Researcher: The target is the bacterial 50S ribosomal protein L22: MDNISYAKLNNLRISPRKVMLVASALRNKSYLSAKRILKFADKKAALPLLKLLESAYVNGKNKGFKESAVYVKEVLVGPGATLKRGRFVSRGGHHKILKRTANITIKLEKKEEGGKNGE

The starting minibinder is: SEEFERRFSEEFREIFQLRLRMRDLEGLSEEEKEERYRKFYEEYGAEAREEAYAEYLEELAAQ

Co-folded model of the target and the binder:
Amino acid sequence: MDNISYAKLNNLRISPRKVMLVASALRNKSYLSAKRILKFADKKAALPLLKLLESAYVNGKNKGFKESAVYVKEVLVGPGATLKRGRFVSRGGHHKILKRTANITIKLEKKEEGGKNGE
Amino acid sequence: SEEFERRFSEEFREIFQLRLRMRDLEGLSEEEKEERYRKFYEEYGAEAREEAYAEYLEELAAQ
Repeated sequence: MDNISYAKLNNLRISPRKVMLVASALRNKSYLSAKRILKFADKKAALPLLKLLESAYVNGKNKGFKESAVYVKEVLVGPGATLKRGRFVSRGGHHKILKRTANITIKLEKKEEGGKNGE
Repeated sequence: SEEFERRFSEEFREIFQLRLRMRDLEGLSEEEKEERYRKFYEEYGAEAREEAYAEYLEELAAQ
């Protein structure tokens, strides 16, 4: 798997649904385009996703990844831990406040090199 | 080039839609949405475009 680099972020305190809205814009984008999307998106999930994207790239530098030759292959978003807040009224009214978290994996893949020096 | 302009325009529109999705889009006419896009483009468009164009040229050179 020398063509794949990835990074994971578990239990981000943003709901999976909100993360997925931003994450869906990143799939199949070049690494640099994905960074630009996140730079300008103005969403709570954008900064964590940008940091995670950059981490995935750094993990791939040891495998020879170059910024211009890398694209976002997958962004996997799933439910993380659910936190409970605002517990209990004693009877009939159970006001659980559920705080969703998200588990995220970003996978980057090297593109096939098409050529050197202007190809 | 025409390819770059098409790709950039689509991408920048996608970014705009992320910014305006949900709460901000309800109740806006298409004209109001376009005016907000125009202001967004005026504020950030030159920077985003310059970055994208440099990357596009590198992409061509790598092919």

Modeller: All structures and binding outcomes here are computed predictions, not measurements.

Researcher: Take E11K/Y44R/A48G. Binder E11 hydrogen-bonds to the target's S33 and forms a salt bridge with its R36, while binder Y44 and A48 rest against target F40.

Modeller: The calculation strongly disfavors it and finds no reliable placement. Lysine would face a like charge at R36, and glycine removes packing and tends to weaken helices. Any of the mutations could be responsible.

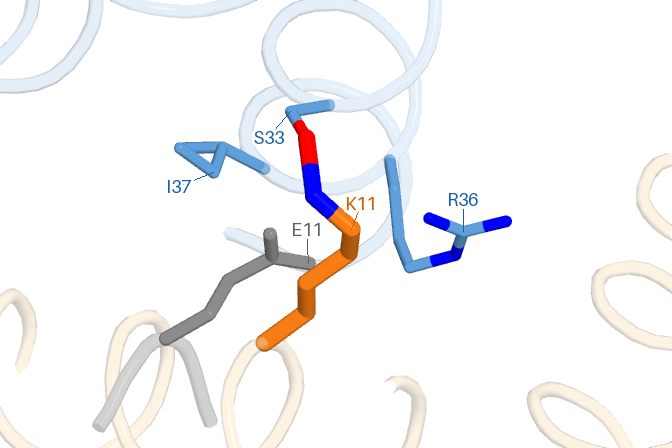
E11K beside target S33, R36 and I37, with the old side chain gray, the new one orange and target residues blue. Only one of the repeated predictions is pictured each time, with dashes for its possible hydrogen bonds; the text follows the consensus of the predictions, so the two can differ.

Researcher: What about M22Q/E51M? Binder M22 has no lasting contact, and E51, on the second helix, pairs with target K39.

Modeller: This scores above the start and becomes the parent. M51 lies against target R36, K39 and F40, and binder E55 gains a hydrogen bond to target S30. Q22 makes no lasting contact either. Methionine plausibly suits the aromatic ring and the nonpolar stems of those basic residues, though its effect isn't isolated.

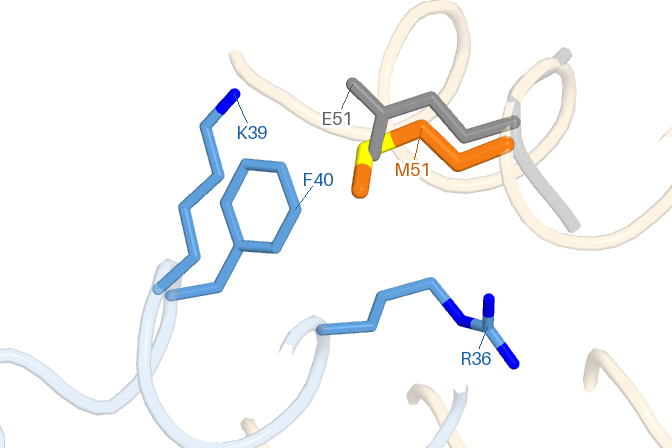
E51M with target R36, K39 and F40.

Researcher: And Q22H/E47D? Binder E47 forms a salt bridge with target K39 and leans on F40.

Modeller: That falls far below the parent in the prediction. D47 keeps the F40 contact but loses the bridge, probably because aspartate is too short. H22 stays clear of the target, but may contribute too.

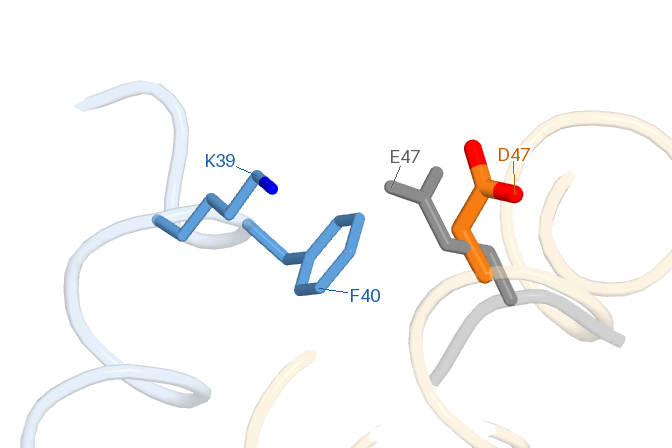
E47D with target K39 and F40.

Researcher: Consider L18F/R21K/E47D. Binder L18 contacts target A25 and has a backbone hydrogen bond with K43. R21 has no regular partner, and E47 still pairs with target K39.

Modeller: It is expected to hurt badly. F18 spreads over target L21, V22, A25 and A41, K21 grazes target L21, and binder R23 pairs with target D42. But the K39 bridge goes again, as do binder E11's bond to S33 and R19's packing on A41. The larger ring may displace its neighbors, although E47D could explain much of the drop.

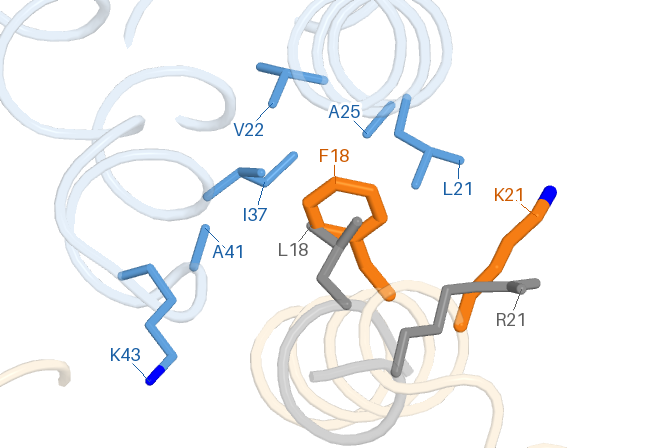
L18F/R21K with target L21, V22, A25, I37, A41 and K43.

Researcher: How does R19Y/E58T fare? Binder R19 hydrogen-bonds to the backbone of target F40, lies along A41 and D42, and pairs with D42's charge. E58 just brushes target S68.

Modeller: The calculation disfavors it. Y19 only skims F40 and A41, and T58 remains marginal. Binder I15 and L18 gain packing on A41 and Q22 bonds to target K18's backbone, while L18 loses its K43 bond. Arginine's polar contacts are probably hard to replace with a neutral ring.

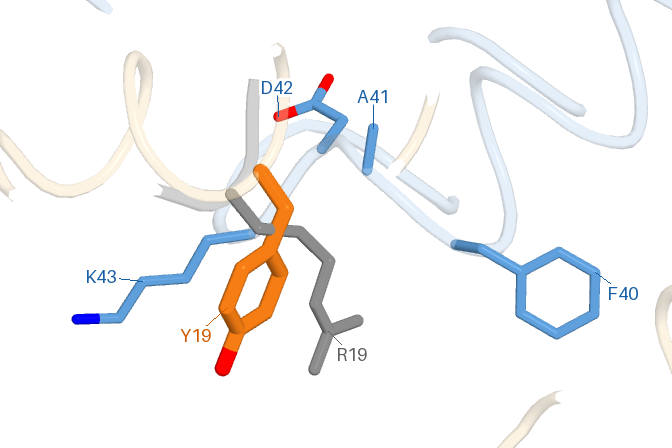
R19Y with target F40, A41, D42 and K43.

Researcher: What of A54E/E55H? Binder A54 has no partner. E55 bonds to target S30, touches L32 and forms a salt bridge with R36.

Modeller: These are expected to help, and both carry forward. H55 packs against L32 and R36 and hydrogen-bonds to R36, while E54 makes no lasting contact. The gain comes despite binder M51 leaving F40 and E58 nearing the like-charged target E67. A ring that both packs and hydrogen-bonds may suit this spot, though E54 could contribute.

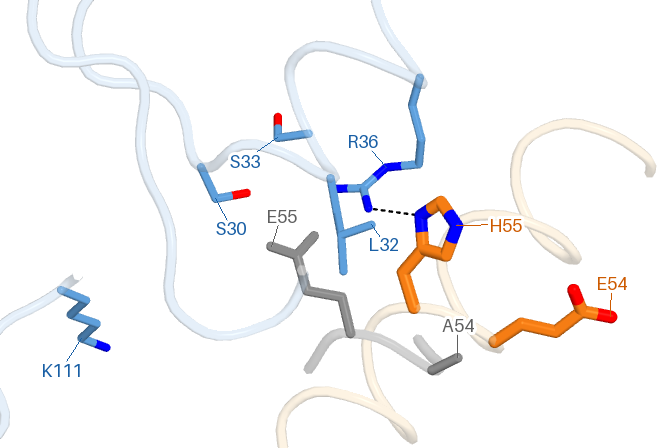
A54E/E55H with target S30, L32, S33, R36 and K111.

Researcher: Try E14D/R19Q. Binder E14 pairs with target K29, and R19 still engages target F40, A41 and D42.

Modeller: It scores below the parent. D14 hardly reaches K29. Q19 touches D42 and bonds to its backbone but cannot form a salt bridge, and binder E47 loses its bridge to K39. Shorter reach and lost charge pairing are the likely costs.

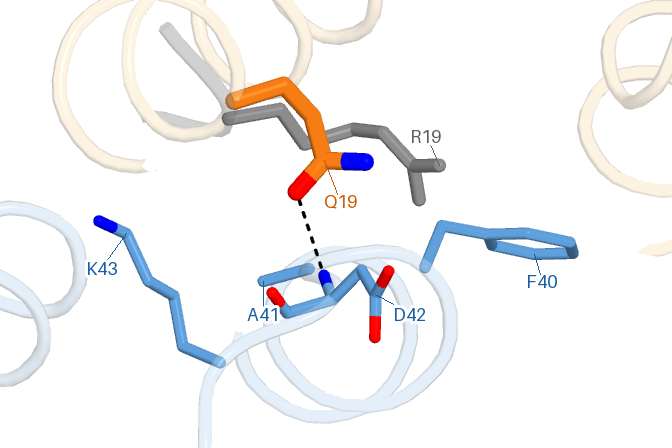
R19Q with target F40, A41, D42 and K43.

Researcher: What happens with Q17L/A61E? Neither binder residue holds a contact with the target.

Modeller: The prediction is essentially unchanged, so the parent stays. Neither replacement engages the target, which fits that outcome.

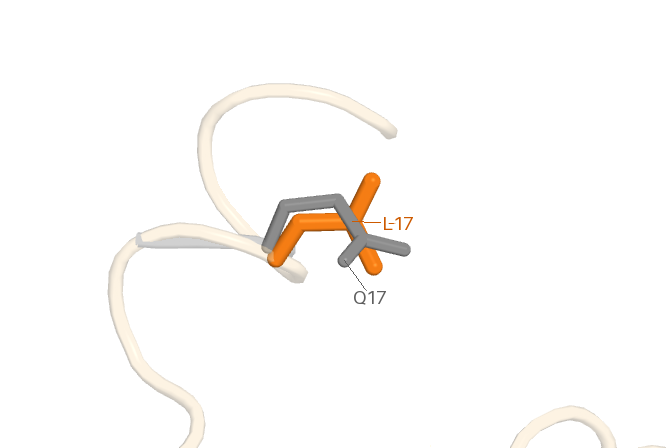
Q17L, with no target residue near enough to draw.

Researcher: And Q17L/D24G/R49Y? These binder residues also lack lasting contacts, and D24 sits in the loop between the helices.

Modeller: The calculation favors this candidate, making it the parent. The new residues stay off the target, yet binder Q22 now packs on target V22 and bonds to D42's backbone. Binder E11 trades packing on I37 for R36, and R19 lets go of D42. Glycine might ease the turn and reposition the helices, but the contacts don't reveal which mutation matters.

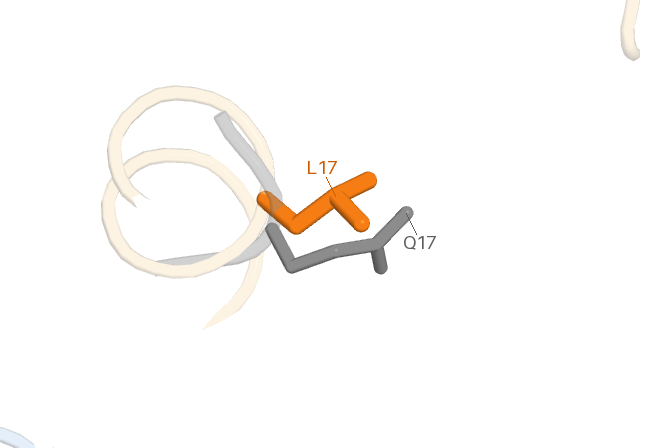
Q17L, with no target residue within drawing range.

Researcher: Take R23E/A62V. Binder R23 now has a salt bridge with target D42, and A62 lightly touches target S68.

Modeller: This scores far below the parent. E23 loses the target, and binder E11 and L18 lose packing on R36 and A41 respectively. V62 settles against S68 and binder A52 against R36, apparently without compensating. Reversing the charge near D42 is the likelier cause.

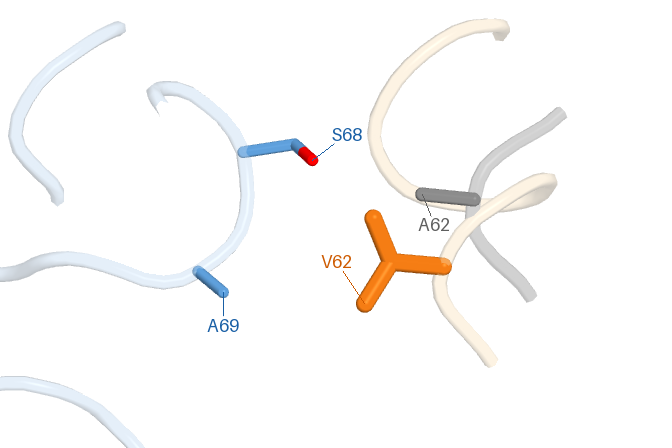
A62V with target S68 and A69.

Researcher: How about A48W/H55M? Binder A48 sits against target F40, and H55 engages target L32 and R36.

Modeller: A large loss is expected, and the model cannot place the binder with confidence. Tryptophan may not fit where alanine did, and methionine cannot reproduce histidine's hydrogen bond.

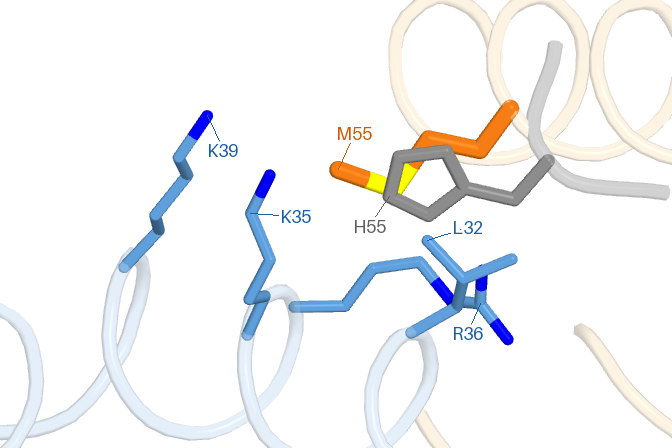
H55M with target L32, K35, R36 and K39.

Researcher: Consider Q22M/M51E/E58L. Binder Q22 contacts target V22 and D42, M51 now covers target K35, R36, K39 and F40, and E58 lies near the negative target E67.

Modeller: It is heavily disfavored, with no dependable binding arrangement. Leucine would remove a repulsion, but the candidate undoes both M22Q and E51M. Losing glutamine's hydrogen bond and methionine's broad packing plausibly matters more.

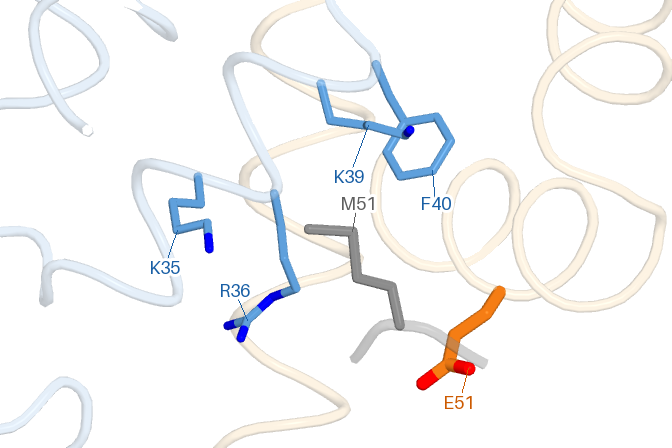
M51E, with the variant laid onto the earlier design's pose, beside target K35, R36, K39 and F40.

Researcher: What about I15F/E47A? Binder I15 nestles against target I37 and F40, and E47 touches F40 and pairs with K39.

Modeller: The calculation puts it far below the parent and leaves its placement uncertain. Phenylalanine could crowd a site that isoleucine fills, and alanine offers K39 no charge.

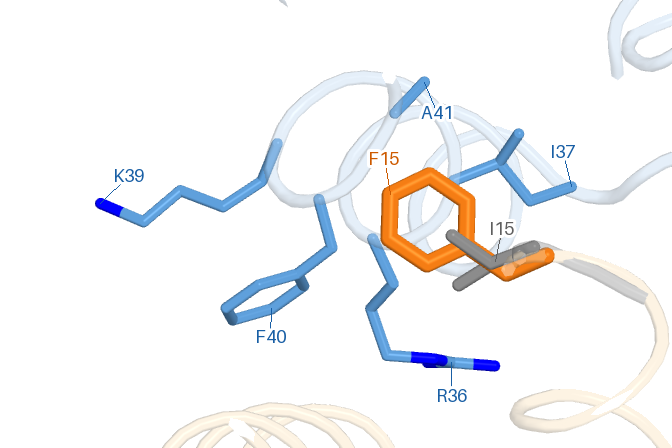
I15F, with the variant laid onto the earlier design's pose, beside target R36, I37, K39, F40 and A41.

Researcher: And Q22M/E47R? That replaces the binder's hydrogen bond to target D42's backbone and its partner for target K39.

Modeller: This is expected to hurt. M22 packs on target K18, V22 and D42 without the hydrogen bond, and R47 retains only F40. Binder L18 shifts from target V22 and A41 to L21 and A25, binder R21 meets target L21, and E11 loses packing on R36. The added packing seemingly cannot repay the lost polar contacts.

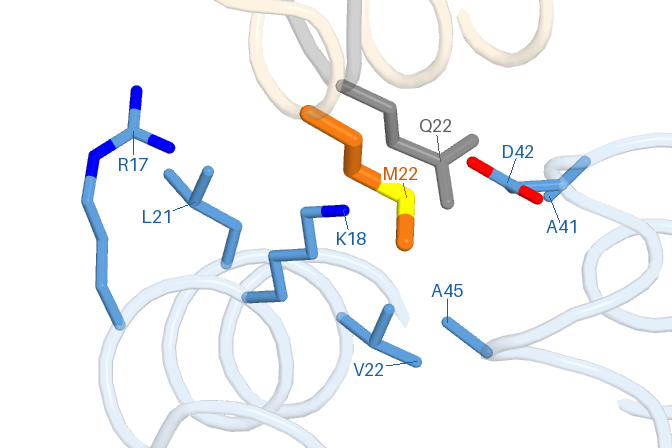
Q22M with target R17, K18, L21, V22, A41, D42 and A45.

Researcher: Try L18I/R19K/A48Q. Binder L18 rests on target V22 and A41, R19 touches A41 and bonds to F40's backbone, and A48 meets F40.

Modeller: The calculation strongly disfavors it, yielding no trustworthy complex. Isoleucine branches differently, lysine lacks arginine's hydrogen-bonding geometry, and glutamine adds polar bulk beside F40. Any of these might disturb the fit.

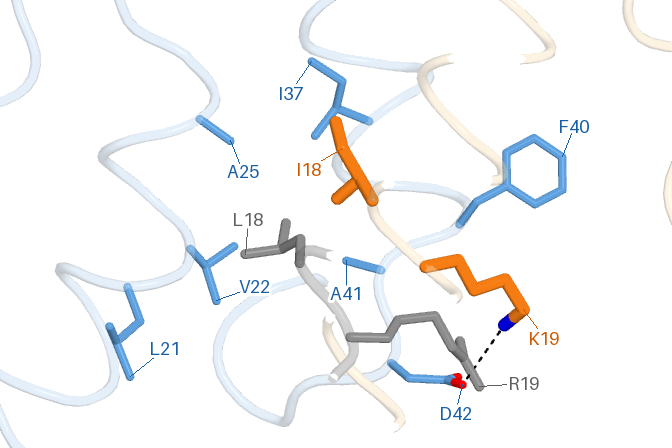
L18I/R19K with target L21, V22, A25, I37, F40, A41 and D42.

Researcher: What of E59Q/A62S? Binder E59 only grazes target S30, L32 and S68, and A62 grazes S68.

Modeller: It scores far below the parent, without a settled position on the target. Such faint contacts don't explain so large a drop.

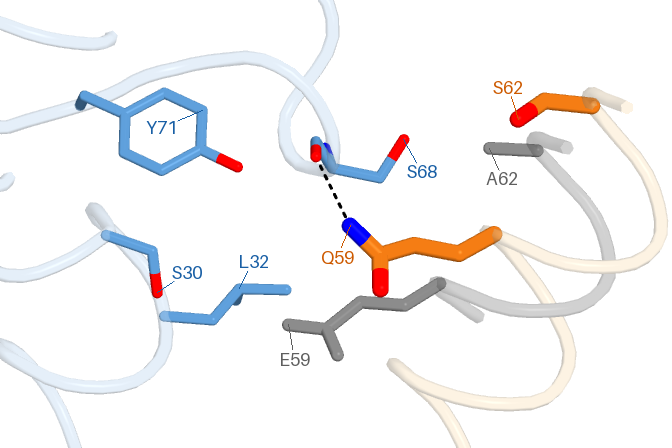
E59Q/A62S with target S30, L32, S68 and Y71.

Researcher: And Y44F/E47Y? Both binder residues lie against target F40, and E47 also pairs with K39.

Modeller: These are expected to hurt greatly, and no reliable complex emerges. F44 keeps an aromatic ring, so losing the acid at 47 is the stronger suspect.

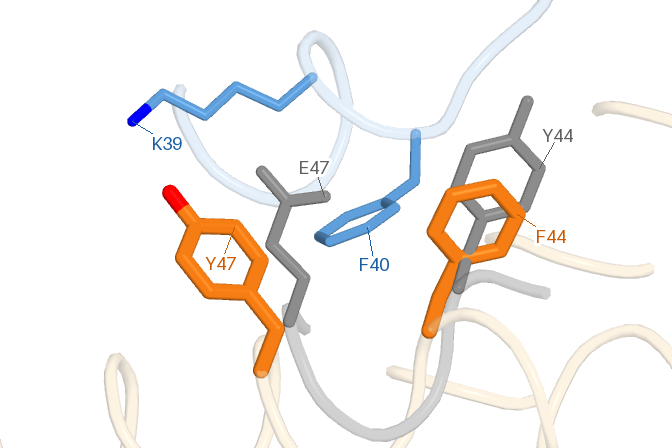
Y44F/E47Y with target K39 and F40.

Researcher: Which design comes out best?

Modeller: The one carrying Q17L/M22Q/D24G/R49Y/E51M/A54E/E55H. It scores far above the start, with a confidently predicted interface: SEEFERRFSEEFREIFLLRLRQRGLEGLSEEEKEERYRKFYEEYGAEAYEMAYEHYLEELAAQ

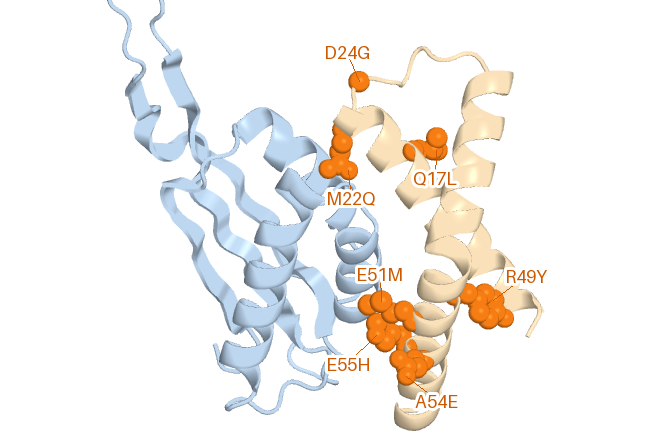
The whole final complex, with the target pale blue, the binder pale orange and side chains that differ from the start as orange spheres.

Researcher: So what does this target want from a binder?

Modeller: The predictions favor nonpolar packing around target F40, bordered by polar partners. Binder I15, Y44 and a small A48 meet that ring, L18 covers target V22 and A41, and flexible M51 lies across the neighboring basic side chains. Glutamates at binder 11, 14 and 47 reach target R36, K29 and K39, while H55 adds packing and a hydrogen bond at R36. By the target's F40 to D42 stretch, binder R19 and Q22 bond to backbone, and R23 supplies the positive charge for D42.

The calculations argue against shortening those glutamates, reversing paired charges, or adding bulk at binder 15, 18 and 48. Every candidate replacing E47, R19 or A48 scores below its parent. Still, not every salt bridge needs keeping, since the favored design gives up those at 51 and 55. Because mutations always come in groups, these preferences remain inferences.